# Redesigning a nanobody against a carboxymuconolactone decarboxylase family protein

The target is a carboxymuconolactone decarboxylase family protein from the Terrabacteria group.

Target sequence: MSDDRYGRGKERFLEVHDEKALATVESLGDLGRAIVEFAYGDVYSRPGLTLRDREIAAVAALVATGRSSQIPQHLRASLKAGLTPDELREIILQTATIAGFPPAMNAMSTLKTVLGPES

Starting nanobody, numbered sequentially along the chain: QLQLVESGGGLVQAGGSMRLSCAASGTVSIEYMGWHRQAPGKQRELVARIIQSYTLYDDSVKGRFTISRDNTKNTVYLQMNSLKVEDTAVYYCAALAKGSRSRAGEFNYWGQGTQVTVSS

Predicted complex (target, then binder):
């Protein structure tokens, strides 16, 4: 039962992200293990919010705190969880009311990069 | 109003390839498009989604299937390679209209589906 934190976390991580992202996290040694077990095995596995809800919260927090390196990964996770580009634009606008315009402008630019050219 | 018309389904041998097409027509702008499939006795499941240039695939088809879009024809494609018997299903084109609210990645326009049968 206690050993299942890593197994549960790995399964949840892959539901949120992908195999490439998992390989990157696992290459971080003990930090990587802690991310998989605590963030994904414990927190993301709680029943109180859906994956969609959790990604809304994650994107808002990353934008507001200026964690630029992690924003693209969570925008992709949000799209996988079913958030639309319009909904992500709404989240970024909402974040601006608290965190101001510069973090929101950065997040909008990052979303454009993640989505790529209009097909 | 948006209409989705699939084409390209049929019978194919395992290991073979097939390309599905979905033509979208109407007055509504599209947020994203995708393909779903429903095997006999199973629930409809996502196969692939395309959002501008960003693509998502179910793990079971990753590396074998490619979703793409033709901007000049408002048409979406699913190229299916290395087909397996378990790929047998009715394949549905789907779209989410721009301005629609999506919760859990739902689509609000669906085609009628096209049968893909993979024989061993």
């Amino acid at each position: 039962m206690s050993d299942d934190r890593y197994g549960r976390g790995k399964e949840r991580f892959l539901e949120v992200h992908d195999e490439k992202a998992l390989a990157t996290v696992e290459s971080l040694g003990d930090l990587g293990r802690a991310i998989v077990e605590f963030a994904y095995g414990d927190v993301y596995s709680r029943p109180g919010l859906t994956l969609r809800d959790r990604e809304i919260a994650a994107v808002a927090a990353l934008v507001a705190t200026g964690r630029s390196s992690q924003i693209p990964q969570h925008l992709r996770a949000s799209l996988k969880a079913g958030l639309t580009p319009d909904e992500l634009r709404e989240i970024i606008l909402q974040t601006a009311t608290i965190a101001g315009f510069p973090p929101a402008m950065n997040a909008m630019s990052t979303l454009k990069t993640v989505l790529g050219p209009e097909s | 109003q948006l209409q989705l018309v699939e084409s390209g389904g049929g019978l194919v041998q395992a290991g073979g390839s097939m390309r599905l097409s979905c033509a979208a027509s109407g007055t509504v702008s599209i947020e994203y498009m995708g393909w779903h499939r429903q095997a006999p006795g199973k629930q409809r499941e996502l196969v692939a989604r395309i959002i501008q240039s960003y693509t998502l695939y179910d793990d079971s088809v990753k590396g074998r299937f490619t979703i793409s879009r033709d901007n000049t024809k408002n048409t979406v494609y699913l190229q299916m390679n290395s087909l397996k018997v378990e790929d047998t299903a009715v394949y549905y084109c789907a779209a989410l209209a721009k301005g629609s609210r999506s919760r859990a990645g739902e689509f609000n326009y669906w085609g009628q589906g096209t049968q893909v049968t993979v024989s061993s």

All structures and outcomes here are computed rather than measured, and real binding may differ.

## CDR2 and the target's helices

What happens with I51N+R103K, given that binder I51 rests against target L79 and P85, while binder R103 only grazes target R52?

Prediction: A large loss, so the starting design remains the incumbent, the best so far. No reliable binding pose emerges. Polar asparagine may suit the hydrophobic patch poorly, but the two replacements cannot be judged separately.

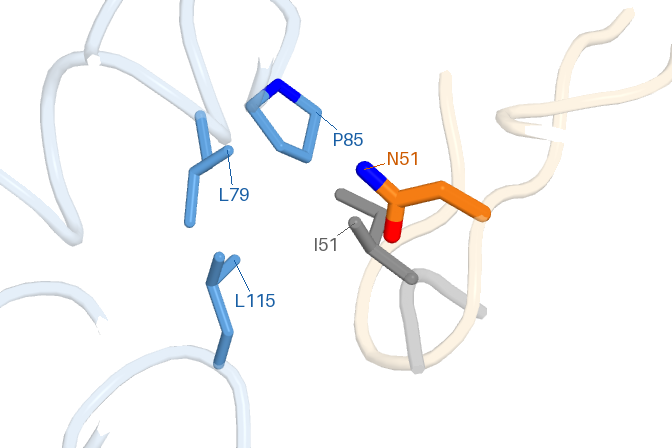
I51N beside target L79, P85 and L115, with the old side chain gray, the new one orange and target residues blue. In every panel, a dashed line is a polar contact in that particular model; the description keeps to bonds found in a majority of the models.

Binder L56 lies against target K80. How does L56Y fare?

Prediction: The mutant is predicted to bind far worse and cannot be placed confidently on the target. Perhaps the ring needs more room than leucine does.

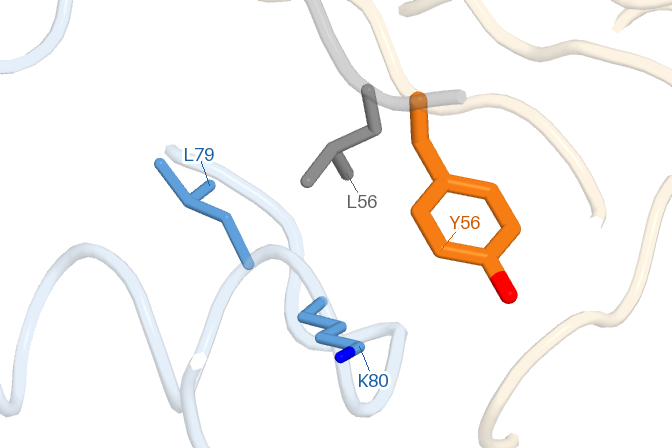
L56Y with target L79 and K80.

Binder Q52 touches target L115 and E118 and hydrogen-bonds to the backbone of G116. What does Q52T do?

Prediction: The modelled interaction gets much weaker, leaving the pose uncertain. Threonine is polar too, but probably too short to reach that backbone.

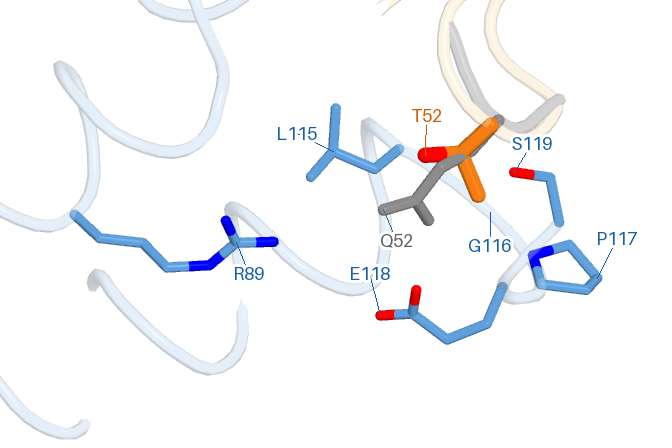
Q52T with target R89 and L115 through S119.

Binder Y54 leans on target R76 and L79, and its backbone hydrogen-bonds to that of target L115. What follows from Y54F, which removes the hydroxyl?

Prediction: The two designs come out about level, and the incumbent keeps Y54. Phenylalanine preserves those contacts and adds target V114, suggesting that the hydroxyl contributes little.

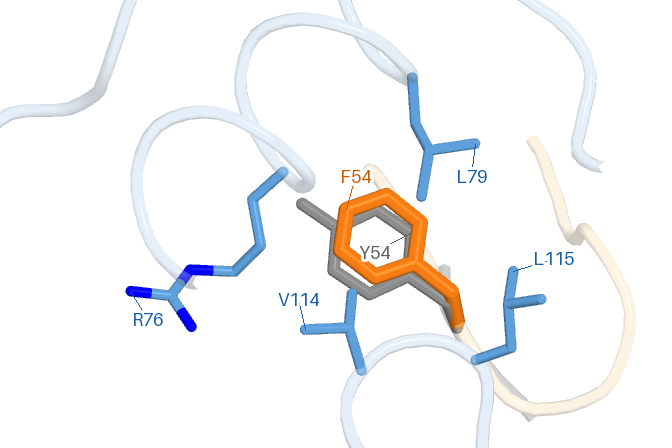
Y54F with target R76, L79, V114 and L115.

## The loops around target T84, P85 and D86

Binder Y32, in CDR1, sits against target T84. How does Y32I compare?

Prediction: It comes out ahead in the prediction and becomes the incumbent. I32 still touches T84, while binder E31 gains packing and a hydrogen bond to the backbone of target D86. The backbone of binder G99 also bonds to D86. The smaller side chain may let both loops settle closer.

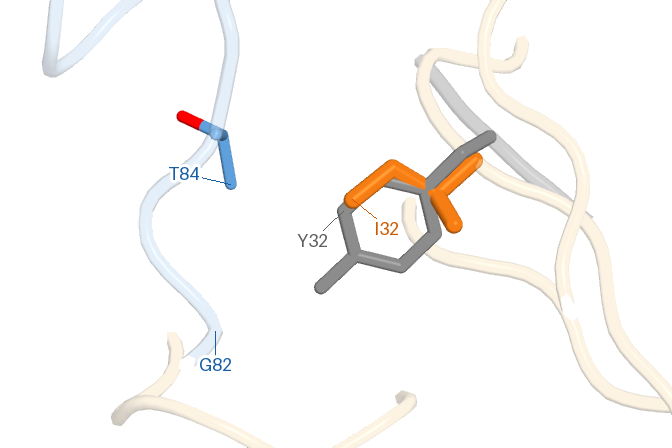
Y32I with target G82 and T84.

Binder E31 contacts target P85 and D86, bonding to the latter's backbone despite their shared negative charge. Binder A104 touches target R52 and G82. What about E31H+A104W?

Prediction: A large predicted loss, with no dependable pose. Tryptophan may crowd a site that fits alanine, though histidine could also be responsible.

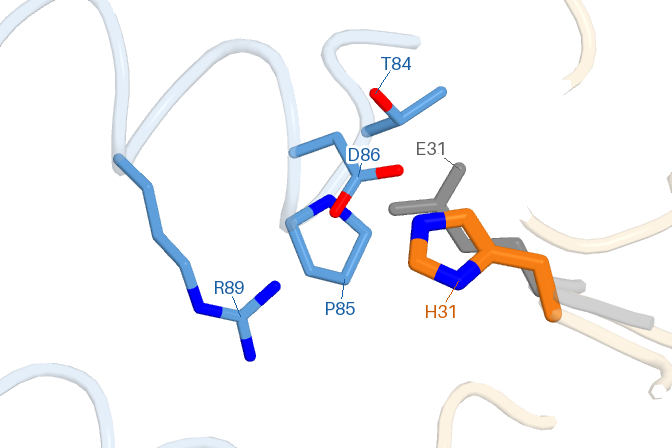
E31H with target T84, P85, D86 and R89.

What does I51W do where binder I51 meets target L79 and P85?

Prediction: The mutant falls far behind in the prediction and finds no convincing placement. Together with the earlier asparagine mutant, this suggests that the site needs moderate size as well as hydrophobicity.

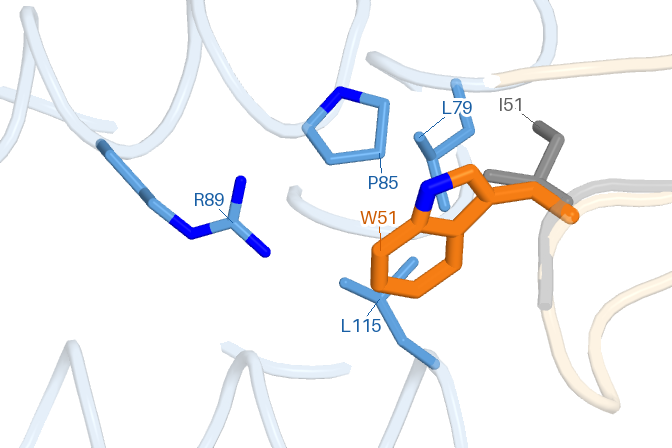
I51W overlaid on the earlier pose, with target L79, P85, R89 and L115.

Binder S53 hydrogen-bonds to the target backbone at L115 and P117 and touches G116, while the backbone of binder G99 bonds to target D86. How does S53K+G99Y fare?

Prediction: It is predicted to bind much worse, and its pose is unresolved. Either larger residue might obstruct a close approach to the target.

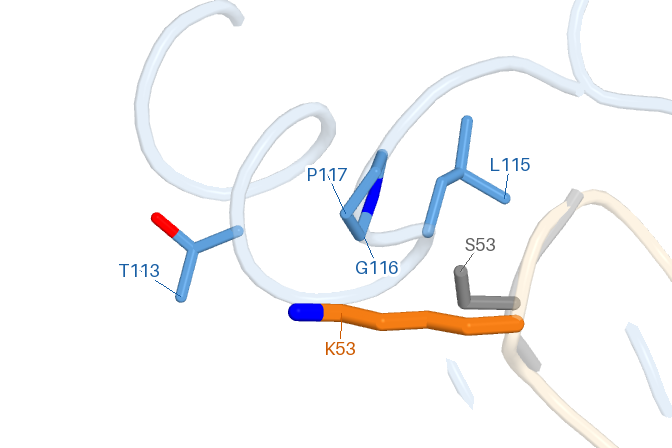
S53K overlaid on the earlier pose, with target T113, L115, G116 and P117.

In the incumbent, binder K98 lies near target R89, another positive charge. What does the neutral replacement K98N bring?

Prediction: The modelled interaction gets weaker. N98 only brushes target D86, although binder I51 gains contact with target L115. Lysine's attraction to D86, a salt bridge in the starting design, may outweigh repulsion from R89.

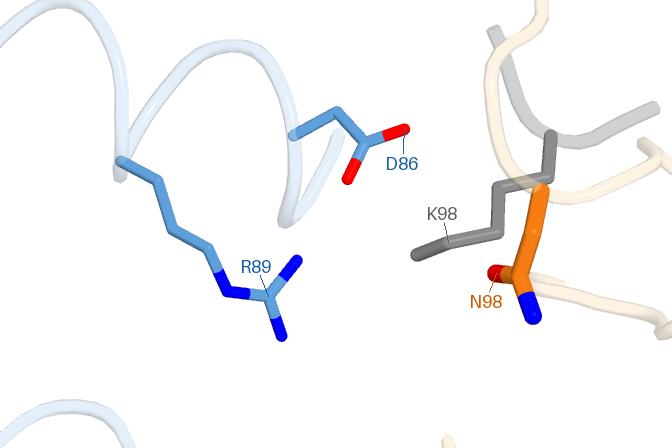
K98N with target D86 and R89.

## CDR2 and the target's C-terminal tail

Binder Q52 holds the target's tail at L115, G116 and E118, while binder Y54 covers target R76 and L79. What comes of Q52L+Y54E?

Prediction: A large predicted loss, without a trustworthy pose. Glutamate could in principle pair with R76, but giving up both an aromatic ring and a hydrogen-bonding amide probably costs more.

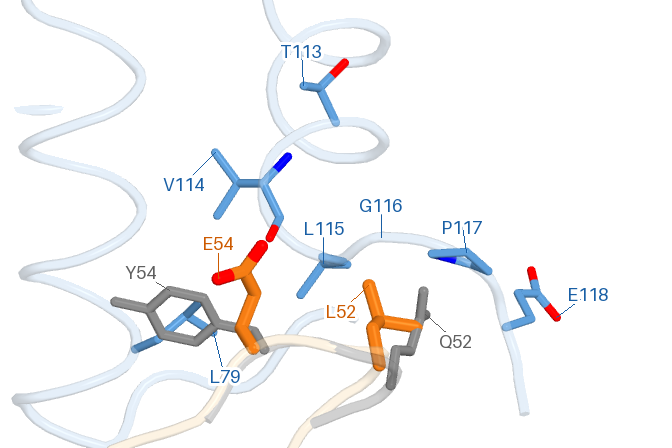
Q52L+Y54E overlaid on the earlier pose, with target L79 and T113 through E118.

Binder I32 touches target T84, and binder S53 bonds to the backbone of target L115 and P117. Where does I32Y+S53R land?

Prediction: Behind the incumbent in the prediction. R53 keeps the L115 bond but merely rests against P117. Y32 still meets T84, yet binder E31 loses its hold on target D86, and binder L96 its packing on T84. Restoring tyrosine appears to undo the earlier gain, so arginine's share is unclear.

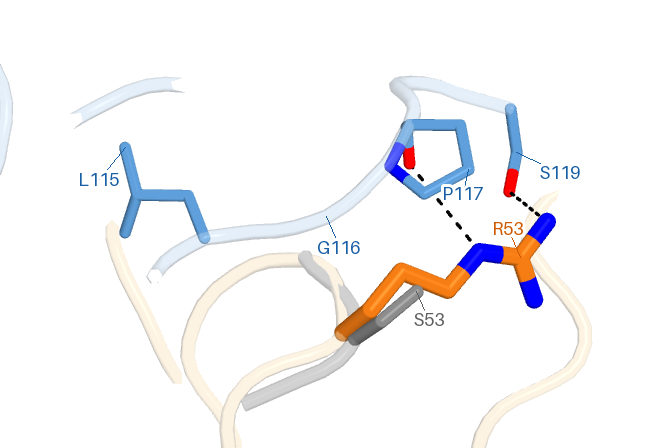
S53R with target L115, G116, P117 and S119.

What does Q52L do alone, replacing the glutamine that touches target L115 and E118 and bonds to G116?

Prediction: The modelled interaction gets much weaker. Leucine retains both packing contacts but cannot make the hydrogen bond, which points to that bond as glutamine's main contribution.

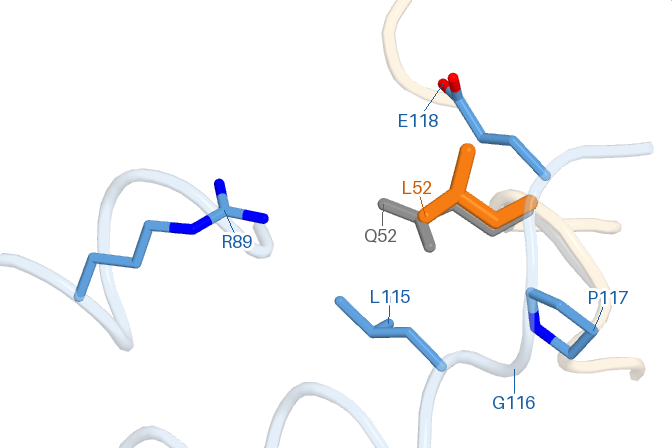
Q52L with target R89 and L115 through E118.

And Q52K, which puts a long, charged side chain in place of that same link to target G116?

Prediction: A predicted loss, though smaller than with leucine or threonine. K52 keeps the packing and bonds through its backbone to target S119, but loses the G116 bond and sits near positive target R89. New contacts from binder I51 to target L115 and binder G105 to target G82 may partly compensate.

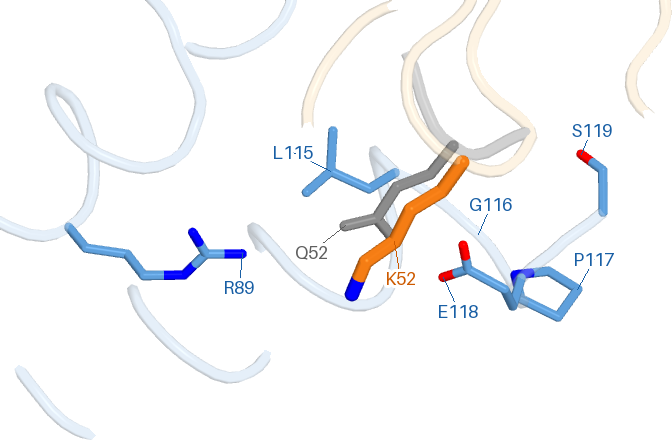
Q52K with target R89 and L115 through S119.

## CDR3 and CDR1 at target R52 and G82 to R89

Binder S102 only skims target E87 in the incumbent, and binder R103 has no consistent partner. What happens with S102G+R103S?

Prediction: The mutant is predicted to bind better and becomes the incumbent. The G102 backbone hydrogen-bonds to target R52 and E87, and S103 lightly touches target R52 and G82, while binder I32 and L96 loosen from target T84. Glycine's flexibility and one fewer positive charge near R52 may both help.

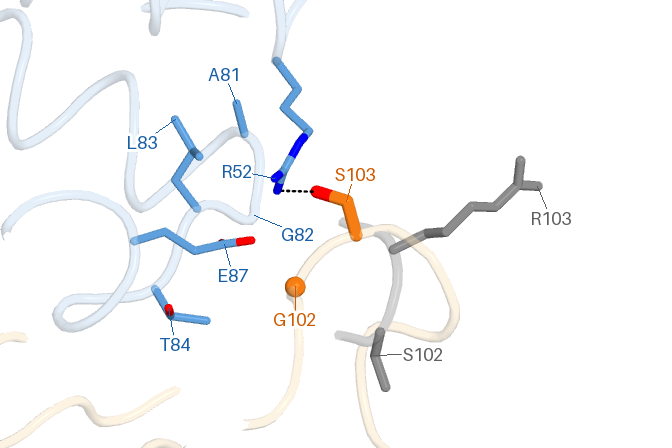
S102G+R103S, with the old binder overlaid on the new pose, near target R52, G82 and E87.

Binder I32 now just grazes target T84, and the backbone of binder G99 bonds to target D86. How does I32L+G99R compare?

Prediction: It comes out far behind in the prediction, with no reliable pose. Both mutants that replace G99 fare badly, hinting that the loop needs glycine there, though neither isolates it.

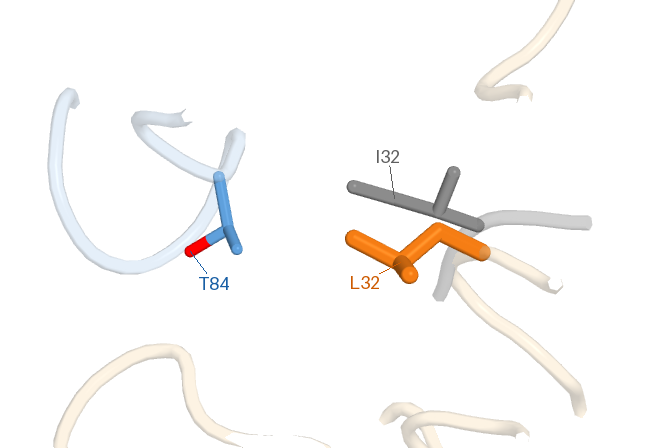
I32L with target T84.

Binder E31 still touches target P85 and the acidic D86, bonding to the D86 backbone. What does E31Q change?

Prediction: A predicted gain, and the mutant takes over as incumbent. Q31 keeps that bond, packs against target T84 and D86, and adds a hydrogen bond to T84. The amide likely preserves glutamate's reach while removing its repulsion.

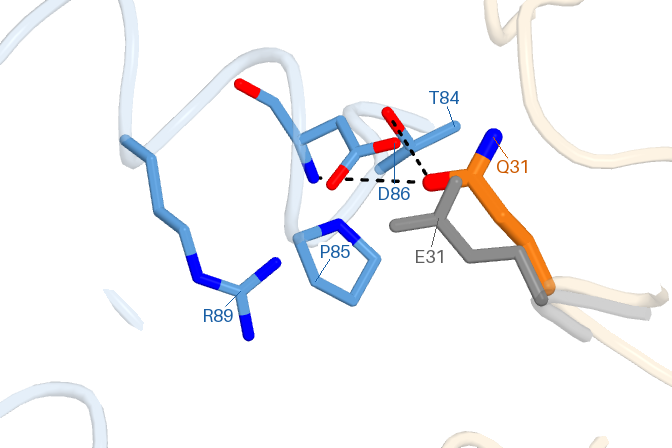
E31Q with target T84, P85, D86 and R89.

Binder L96 makes slight contact with target T84, while the backbone of binder G102 bonds to target R52 and E87. What follows from L96N+G102T?

Prediction: The modelled interaction gets far weaker. N96 remains marginal, and T102 loses both bonds. Binder Q31 also loses its T84 bond and binder R101 leaves target R52, although binder I32 and G99 gain contacts. Branched threonine may distort the loop, but N96 could contribute.

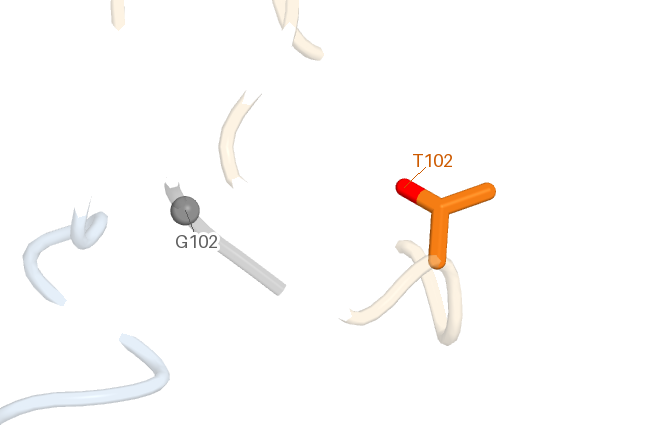
G102T, with the old binder overlaid on the new pose and no target residue near enough to draw.

Binder K98 now forms a salt bridge with target D86, still close to target R89. How does K98Y fare?

Prediction: A large predicted loss. Tyrosine scarcely contacts either residue, and binder R49 loses its bond to the backbone of target L79. Extra packing by binder Q31 and I32 apparently cannot make up for these lost polar links.

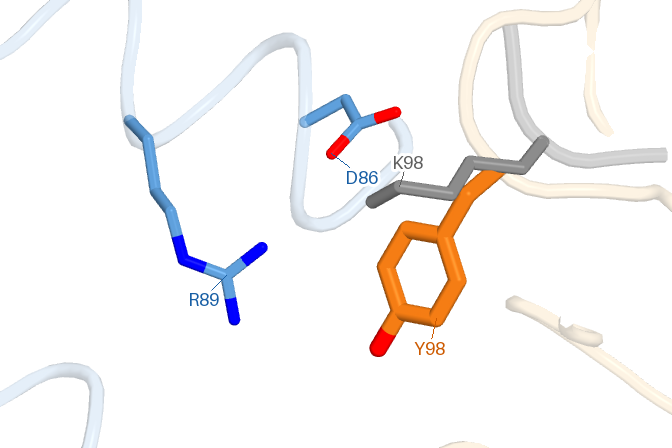
K98Y with target D86 and R89.

Through their backbones, binder G102 bonds to target R52 and E87, and binder S103 now bonds to target G82. What about G102R+S103H?

Prediction: It is predicted to bind worse, so the incumbent stays. H103 takes over bonding to R52 and E87, while R102 hardly touches E87. The G82 bond and the salt bridge from binder K98 to target D86 disappear, suggesting that the larger residues shift CDR3.

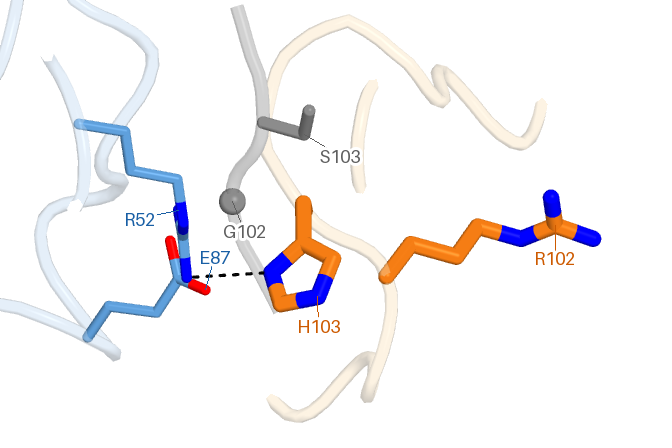
G102R+S103H, with the old binder overlaid on the new pose, near target R52 and E87.

## The interface as a whole

The best design carries E31Q+Y32I+S102G+R103S and is predicted to bind far better than the start, with a confidently modelled interface.

Final sequence: QLQLVESGGGLVQAGGSMRLSCAASGTVSIQIMGWHRQAPGKQRELVARIIQSYTLYDDSVKGRFTISRDNTKNTVYLQMNSLKVEDTAVYYCAALAKGSRGSAGEFNYWGQGTQVTVSS

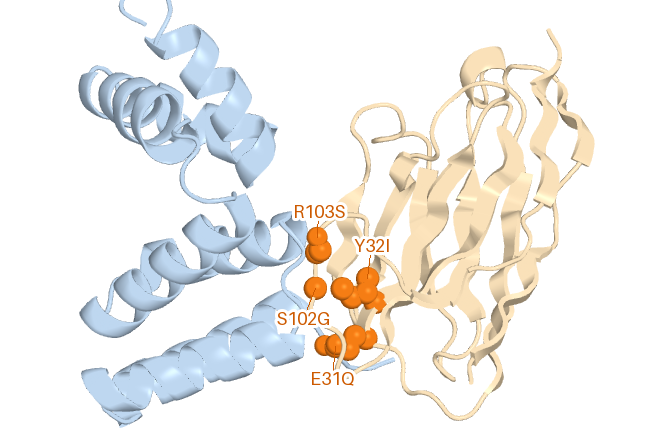
The final complex, with the target pale blue, the binder pale orange and side chains that differ from the start as orange spheres.

The predictions favor a binder that hydrogen-bonds to this target's exposed backbone and covers the patch around target L79. In CDR2, that means a medium-sized hydrophobic I51, glutamine at 52 to reach target G116, an aromatic ring at 54 and leucine rather than tyrosine at 56. Binder R49 and S53 supply further bonds to the target backbone.

Around target D86, they favor a neutral amide at binder position 31, isoleucine over tyrosine at 32 and a positive lysine at 98. Small residues appear to suit binder positions 99 and 102 to 104, where the backbone does much of the bonding, although that evidence comes from paired replacements.

The changes to avoid, on these predictions, are adding bulk at binder positions 51 and 56 or those small CDR3 sites, replacing Q52 or K98, and leaving a negative charge beside target D86.